Designing a minibinder against a RelE/ParE family toxin

The target is a type II toxin-antitoxin system RelE/ParE family toxin from Nesterenkonia, possibly a single domain of it: MASKLHFTDLAIADLQRRWEYLDEVAGPEIADSDHFKIVDFCQTLLSTAESRSVRQDIAAGCRLAFYDKRIVVAYRVIRGHVEVVAVYSSRQDYESRLQAPARWSND

The starting design is a minibinder of 77 residues: MDISVKVKITEKGKKKPVAIVEVEDEDGRISLVFFLRLDEELEEKLEEEAEYQGLSEEEIEEIIRLVLEQIEEKRKR

The two are predicted to dock like this:
Amino acid sequence: MASKLHFTDLAIADLQRRWEYLDEVAGPEIADSDHFKIVDFCQTLLSTAESRSVRQDIAAGCRLAFYDKRIVVAYRVIRGHVEVVAVYSSRQDYESRLQAPARWSND
Amino acid sequence: MDISVKVKITEKGKKKPVAIVEVEDEDGRISLVFFLRLDEELEEKLEEEAEYQGLSEEEIEEIIRLVLEQIEEKRKR
Repeated sequence: MASKLHFTDLAIADLQRRWEYLDEVAGPEIADSDHFKIVDFCQTLLSTAESRSVRQDIAAGCRLAFYDKRIVVAYRVIRGHVEVVAVYSSRQDYESRLQAPARWSND
Repeated sequence: MDISVKVKITEKGKKKPVAIVEVEDEDGRISLVFFLRLDEELEEKLEEEAEYQGLSEEEIEEIIRLVLEQIEEKRKR
């Protein structure tokens, strides 16, 4: 069972981009609520992280979690920590985007 | 009380500045990421964000203090 959740800088940028988009098109209440639901979902990964298959076809150690069929959270488990490396809409070409090496670098 | 806070402010070409806030503790019990609109009441919004995660009153007050301190420093240039 993982004990710590961490978001990479690129994952935070993904969250910010989504939040800013919703803030503009749907308003502040919807943007804030959507953000908290995603972060809350990421917290659940601490207890379930290793039950999902590793997608080595995308990247070494890559695991995917789907929130409400709309959101794809890409993460890995390192030293018992869950590290979220990307957050995408399920309609995006997330498998291709996740092959970028910068997503998986430390720091 | 080993809470650390990291704040970045984005103002590049935007009308409304936003703070990106990361909050962590050494034990990994606290791990928060949220966004603040800097043209709104910051203390009220910070309290709402921290309460969402179910933090204690002491933790919320410490986070508010640390975040506001960093925002003030970053905006001084």

The site spans a target strand, K4 to F7, and two helical stretches, one carrying I12, L15, Q16 and W19, the other D32, H35, F36 and D40. The binder lays its third strand across this surface, with S31, V33 and F35 facing the target. Binder R37 reaches target D23 and D32, while binder E49 and Y52 lie against target F36.

All structures and binding effects here are computed estimates, untested by experiment. Each candidate is built on the current lead, initially the starting design, and compared with it.

Swap in R29K and the binder is predicted to bind much like the current lead. The loop arginine has no steady target contact, whereas lysine rests against target H6. Binder E26 and D27 gain salt bridges to target K4, but binder S31 loses its hold on target L5 and Q43. These shifts may cancel, and the replacement is not kept.

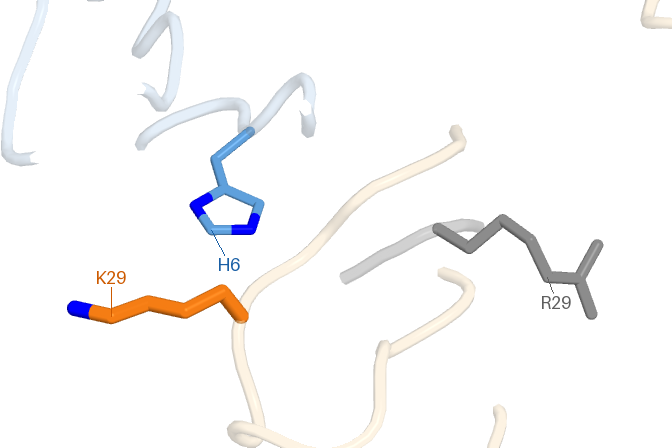
R29K beside target H6, with the old binder laid onto the new pose; the old side chain is gray, the new one orange and target residues blue. These views use one predicted model apiece and draw its polar contacts as dashes; some don't hold up in repeat predictions, and the text doesn't count them.

The thing to know about I20L, G28A and F35D together is that they greatly weaken the predicted interaction. No reliable pose emerges. In the lead, binder I20 touches target Q16, binder G28 grazes the target, and binder F35 nestles among target L15, Q16, W19 and H35. Trading that ring for a short, charged group is the likeliest harm, though it is not isolated.

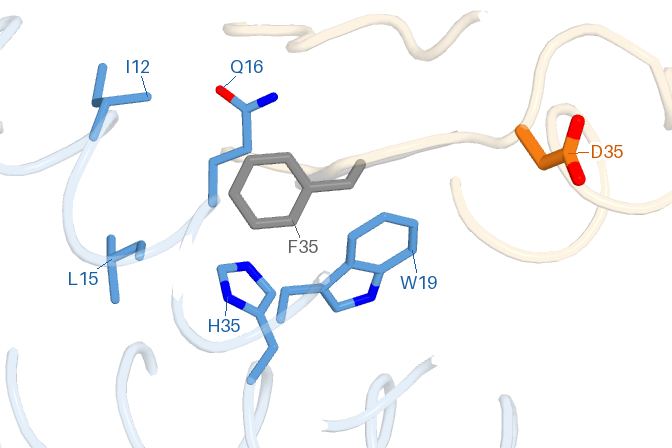
F35D, laid onto the earlier design's pose, with target I12, L15, Q16, W19 and H35.

For E49D, predicted binding is steady. Like glutamate, aspartate on this binder helix lies against target F36 and near the negative charge of target D32. Shortening the side chain leaves that pairing of like charges in place, and the lead is unchanged.

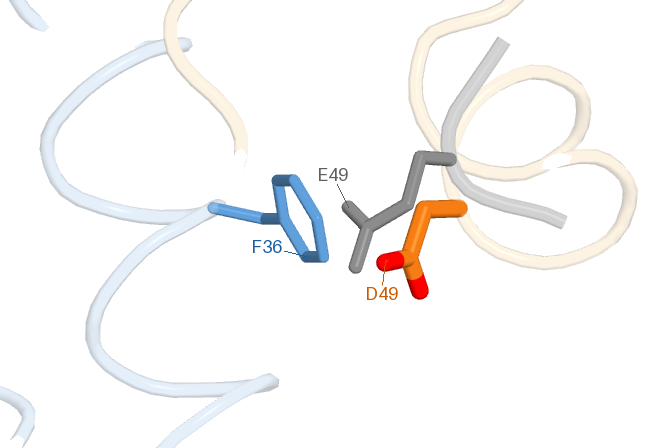
E49D with target F36.

Were the binder to take on V33D, the expected result would be a severe loss of binding. The binder's valine packs against target F7 and I12, and its backbone hydrogen-bonds to target H35. With aspartate, no dependable pose is found. Burying a carboxylate against nonpolar side chains strips it of water with little in return, which probably explains the result.

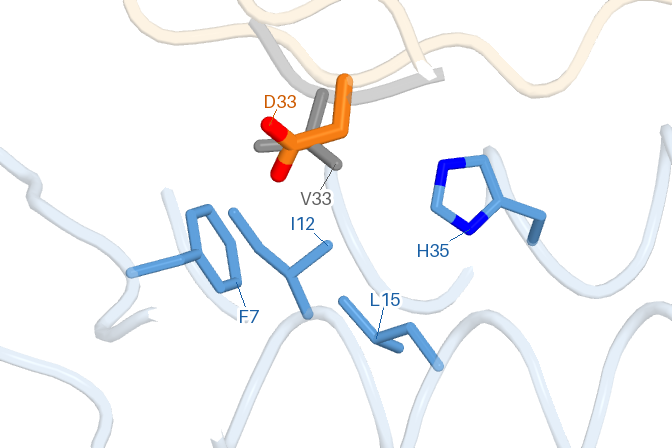
V33D with target F7, I12, L15 and H35.

By the model's reckoning, the E49H variant is a stronger binder than the current lead. Histidine keeps the contact with target F36, and binder E48 now touches that ring too. Being mostly uncharged, histidine also ends the like-charge pairing with target D32. Since aspartate kept the charge and brought no benefit, relief of repulsion is a reasonable inference. This candidate becomes the lead.

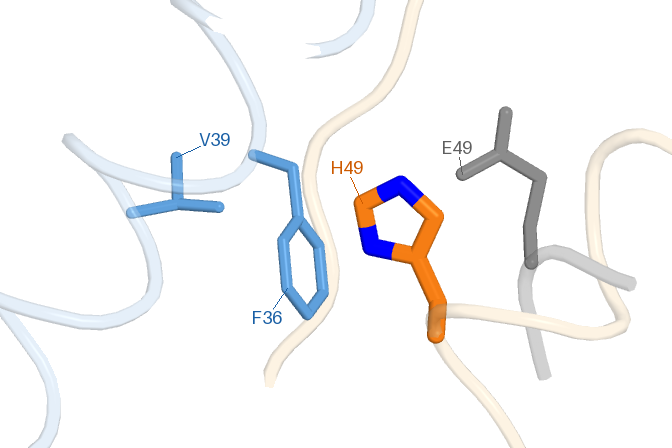
E49H with target F36 and V39, the old binder laid onto the new pose.

The K6E, E24Q and F35Q mutant should bind far less avidly than the current lead. Binder position 6 loses only a glancing contact with target D9, and binder position 24 keeps its hydrogen bond to target H6. Glutamine at binder position 35 still reaches target W19 and H35 but no longer L15 or Q16. The lost ring is again the main suspect among three changes.

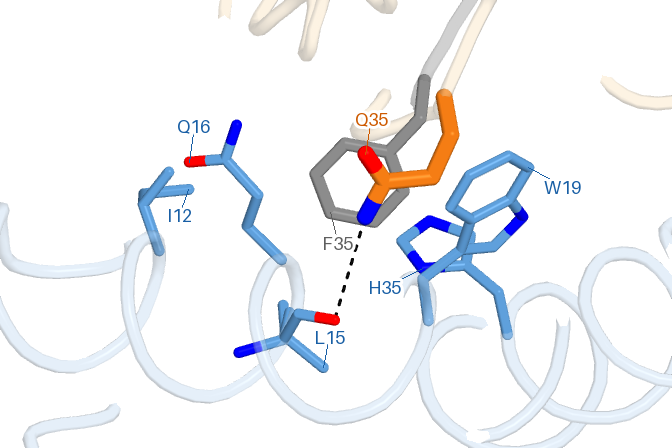
F35Q with target I12, L15, Q16, W19 and H35.

Swap in V18I, I30L and K45R and the design ends up a stronger binder in the prediction. The larger isoleucine at binder position 18 adds target E20 to the existing contact with W19. Binder position 30 makes no steady contact either way. At binder position 45, a salt bridge to target D32 gives way to packing on target P28, while binder H49 now hydrogen-bonds to D32. Binder K12 and K15 lose salt bridges, so better packing may outweigh lost charge pairs. No single replacement can take the credit, and all three enter the new lead.

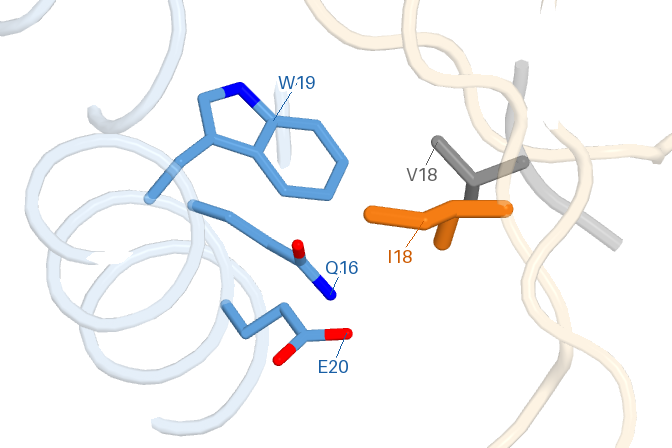
V18I with target Q16, W19 and E20.

The thing to know about D25G, S31N and L32N is that together they leave the predicted interaction about where it was. Binder position 25 goes from no steady contact to brushing target K4. Asparagine at binder position 31 keeps serine's hydrogen bond to the backbone of target L5, suggesting that either small polar residue can serve. Binder position 32 lets go of target F36 and only skims V39. The lead stands.

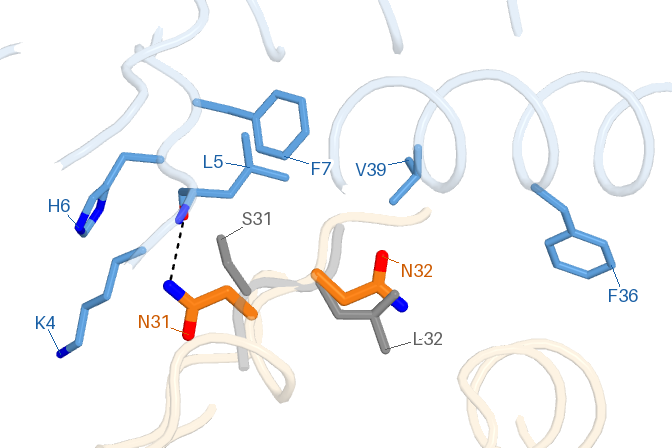
S31N and L32N with target K4, L5, H6, F7, F36 and V39.

For L32N alone, computed binding is also steady. Binder positions 32 and 34 both lose their packing on target F36, while binder F35 gains a contact with target I12. The leucine therefore seems dispensable, perhaps because binder H49 and Y52 also cover F36. The replacement is not carried forward.

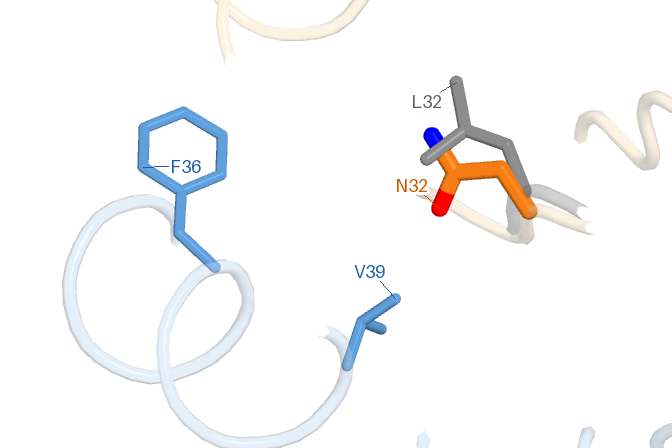
L32N with target F36 and V39.

Were the binder to take on K14D, E22V and S31N, the modelled result would be a loss of binding. Binder position 14 has no steady contact before or after, and binder N31 still bonds to the backbone of target L5. Valine at binder position 22 removes a like charge near target D9 but scarcely reaches target I12, which glutamate packed against. Binder H49 also loses its hydrogen bond to target D32. Removing a repulsion may not pay when packing goes with it, though the cause is not isolated.

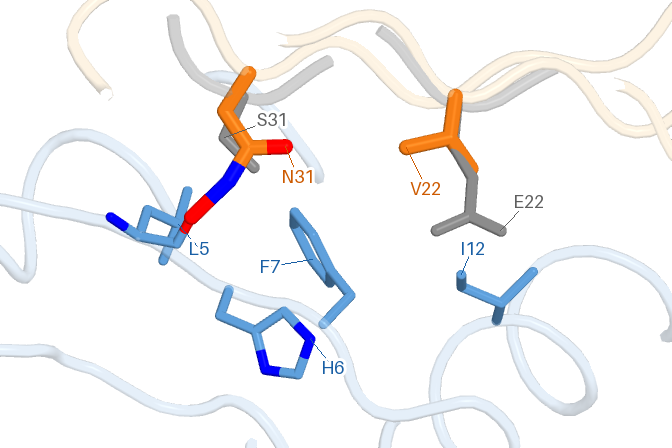
S31N and E22V with target L5, H6, F7 and I12.

By the model's reckoning, the E24D, R29N and R37Q variant is a weaker binder than the current lead. Binder positions 24 and 29 give up only faint contacts. At binder position 37, a salt bridge to target D23 becomes a neutral hydrogen bond, and packing on target P28 disappears. The bond from binder H49 to target D32 goes too. Losing a positive charge beside this acidic patch plausibly contributes.

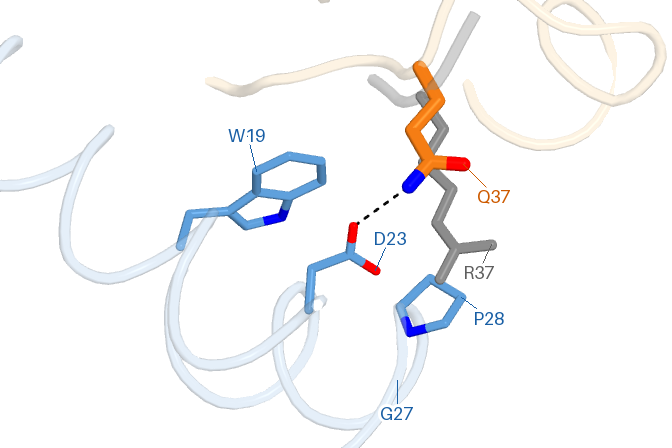
R37Q with target W19, D23, G27 and P28.

The V33R mutant should bind much less avidly than the current lead. Arginine keeps the backbone hydrogen bond to target H35 and still touches target F7, but valine's packing on target I12 is lost. With both charges now disfavored here, this spot appears to need a compact nonpolar side chain.

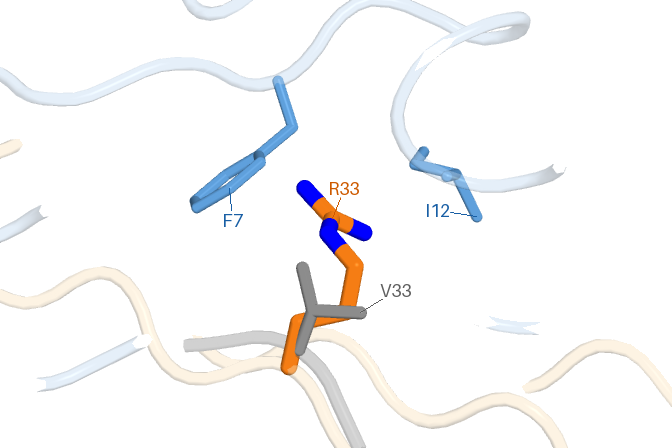
V33R with target F7 and I12.

Swap in F35Y, R45Q and Y52F and the binder ends up far weaker, as modelled. Binder Y35 keeps phenylalanine's packing and adds hydrogen bonds to the backbone of target I12 and Q16. Binder Q45 leaves target P28, and binder F52, lacking the hydroxyl, loses target D40 while staying on F36. Binder R37 switches its salt bridge from target D23 to D32, and binder H49 loses its bond to D32. The blame cannot be apportioned, but new hydrogen bonds clearly do not guarantee a better prediction.

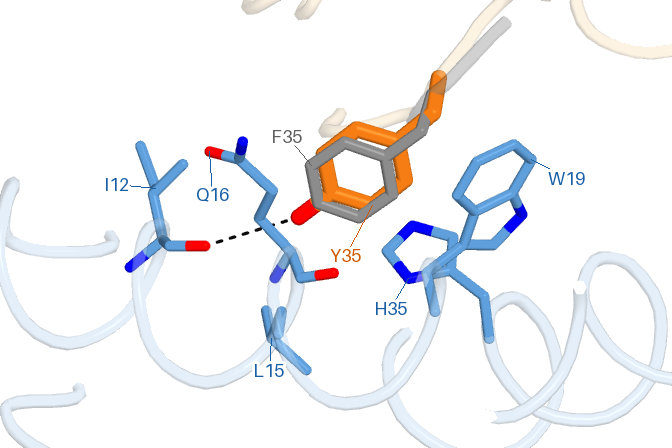
F35Y with target I12, L15, Q16, W19 and H35.

The thing to know about D27G, V33Y and R37G is that they sharply weaken the computed interaction. Binder position 27 loses a slight touch on target K4, and glycine at binder position 37 abandons target D23 and P28. Binder Y33 retains valine's contacts, yet binder I20 and E22 come away from target Q16 and I12. The bulky ring may prop the neighboring strand off the target, although the lost arginine could matter as much.

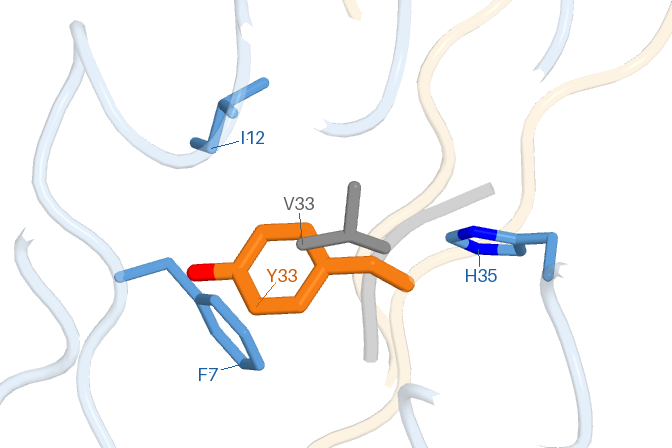
V33Y with target F7, I12 and H35.

For G28P, predicted binding holds level. The binder's loop glycine only grazes target S3 and K4, and proline has no steady contact. This turn at the edge of the interface seems to tolerate a stiffer residue without profiting from it, so glycine stays.

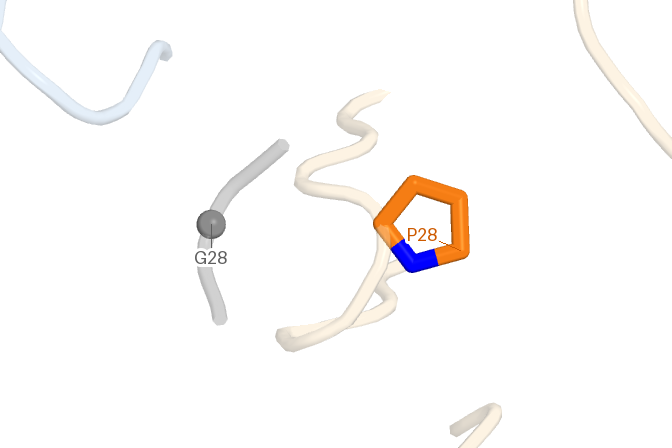
G28P, with the old binder laid onto the new pose and no target residue near enough to draw.

Were the binder to take on R37K, the expected result would be little change in binding. Lysine preserves the salt bridge to target D23 and leans on target W19 instead of P28. Beside the candidates carrying glutamine or glycine here, this suggests that the positive charge matters more than which residue supplies it. The lead keeps arginine.

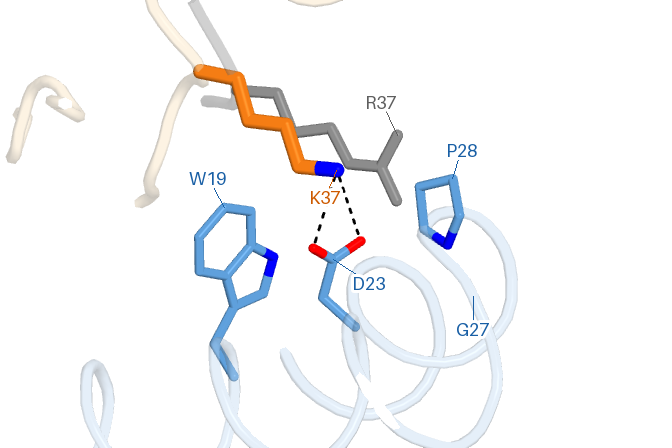
R37K with target W19, D23, G27 and P28.

By the model's reckoning, the T10S, H49Y and Y52H variant binds more weakly than the current lead. Binder S10 turns a faint contact with target Q16 into a hydrogen bond, and binder Y49 reproduces histidine's contacts with target D32 and F36. Binder H52 stays on F36 but loses both packing and a hydrogen bond with target D40, and binder R45 slips off target P28. The D40 loss is a plausible cause, shared with the candidate carrying Y52F, but neither isolates it.

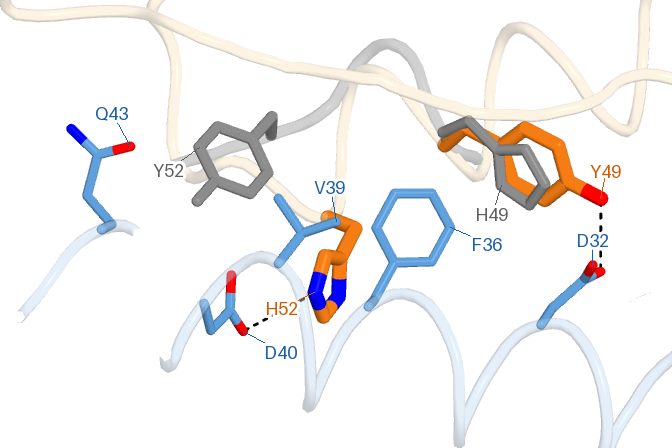
H49Y and Y52H with target D32, F36, V39, D40 and Q43.

The best design overall carries V18I, I30L, K45R and E49H. It has a confidently modelled interface and is predicted to bind far better than the start: MDISVKVKITEKGKKKPIAIVEVEDEDGRLSLVFFLRLDEELEERLEEHAEYQGLSEEEIEEIIRLVLEQIEEKRKR

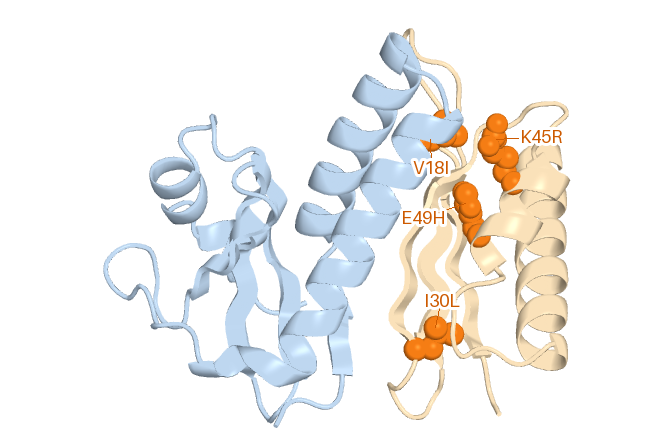
The whole final complex, with the target pale blue, the binder pale orange and side chains that differ from the start as orange spheres.

The predictions favor a nonpolar center on the binder's third strand. Position 33 wants a compact residue such as valine against target F7 and I12, and either charge there is strongly disfavored. Position 35 appears to want phenylalanine against target L15, Q16, W19 and H35, though its alternatives appear only alongside other replacements.

Around that center, the predictions favor an uncharged residue such as histidine at binder position 49, between target D32 and F36, over an acid. More tentatively, they favor arginine or lysine at binder position 37 for target D23, tyrosine at 52 for target F36 and D40, a side chain at 22 that reaches target I12, and serine or asparagine at 31 for the backbone of target L5. Binder I18, L30 and R45 are supported only as a set, while positions 28, 29 and 32 tolerate the replacements tried. Above all, avoid charge or added polarity in the center, and avoid trading established packing for an extra hydrogen bond.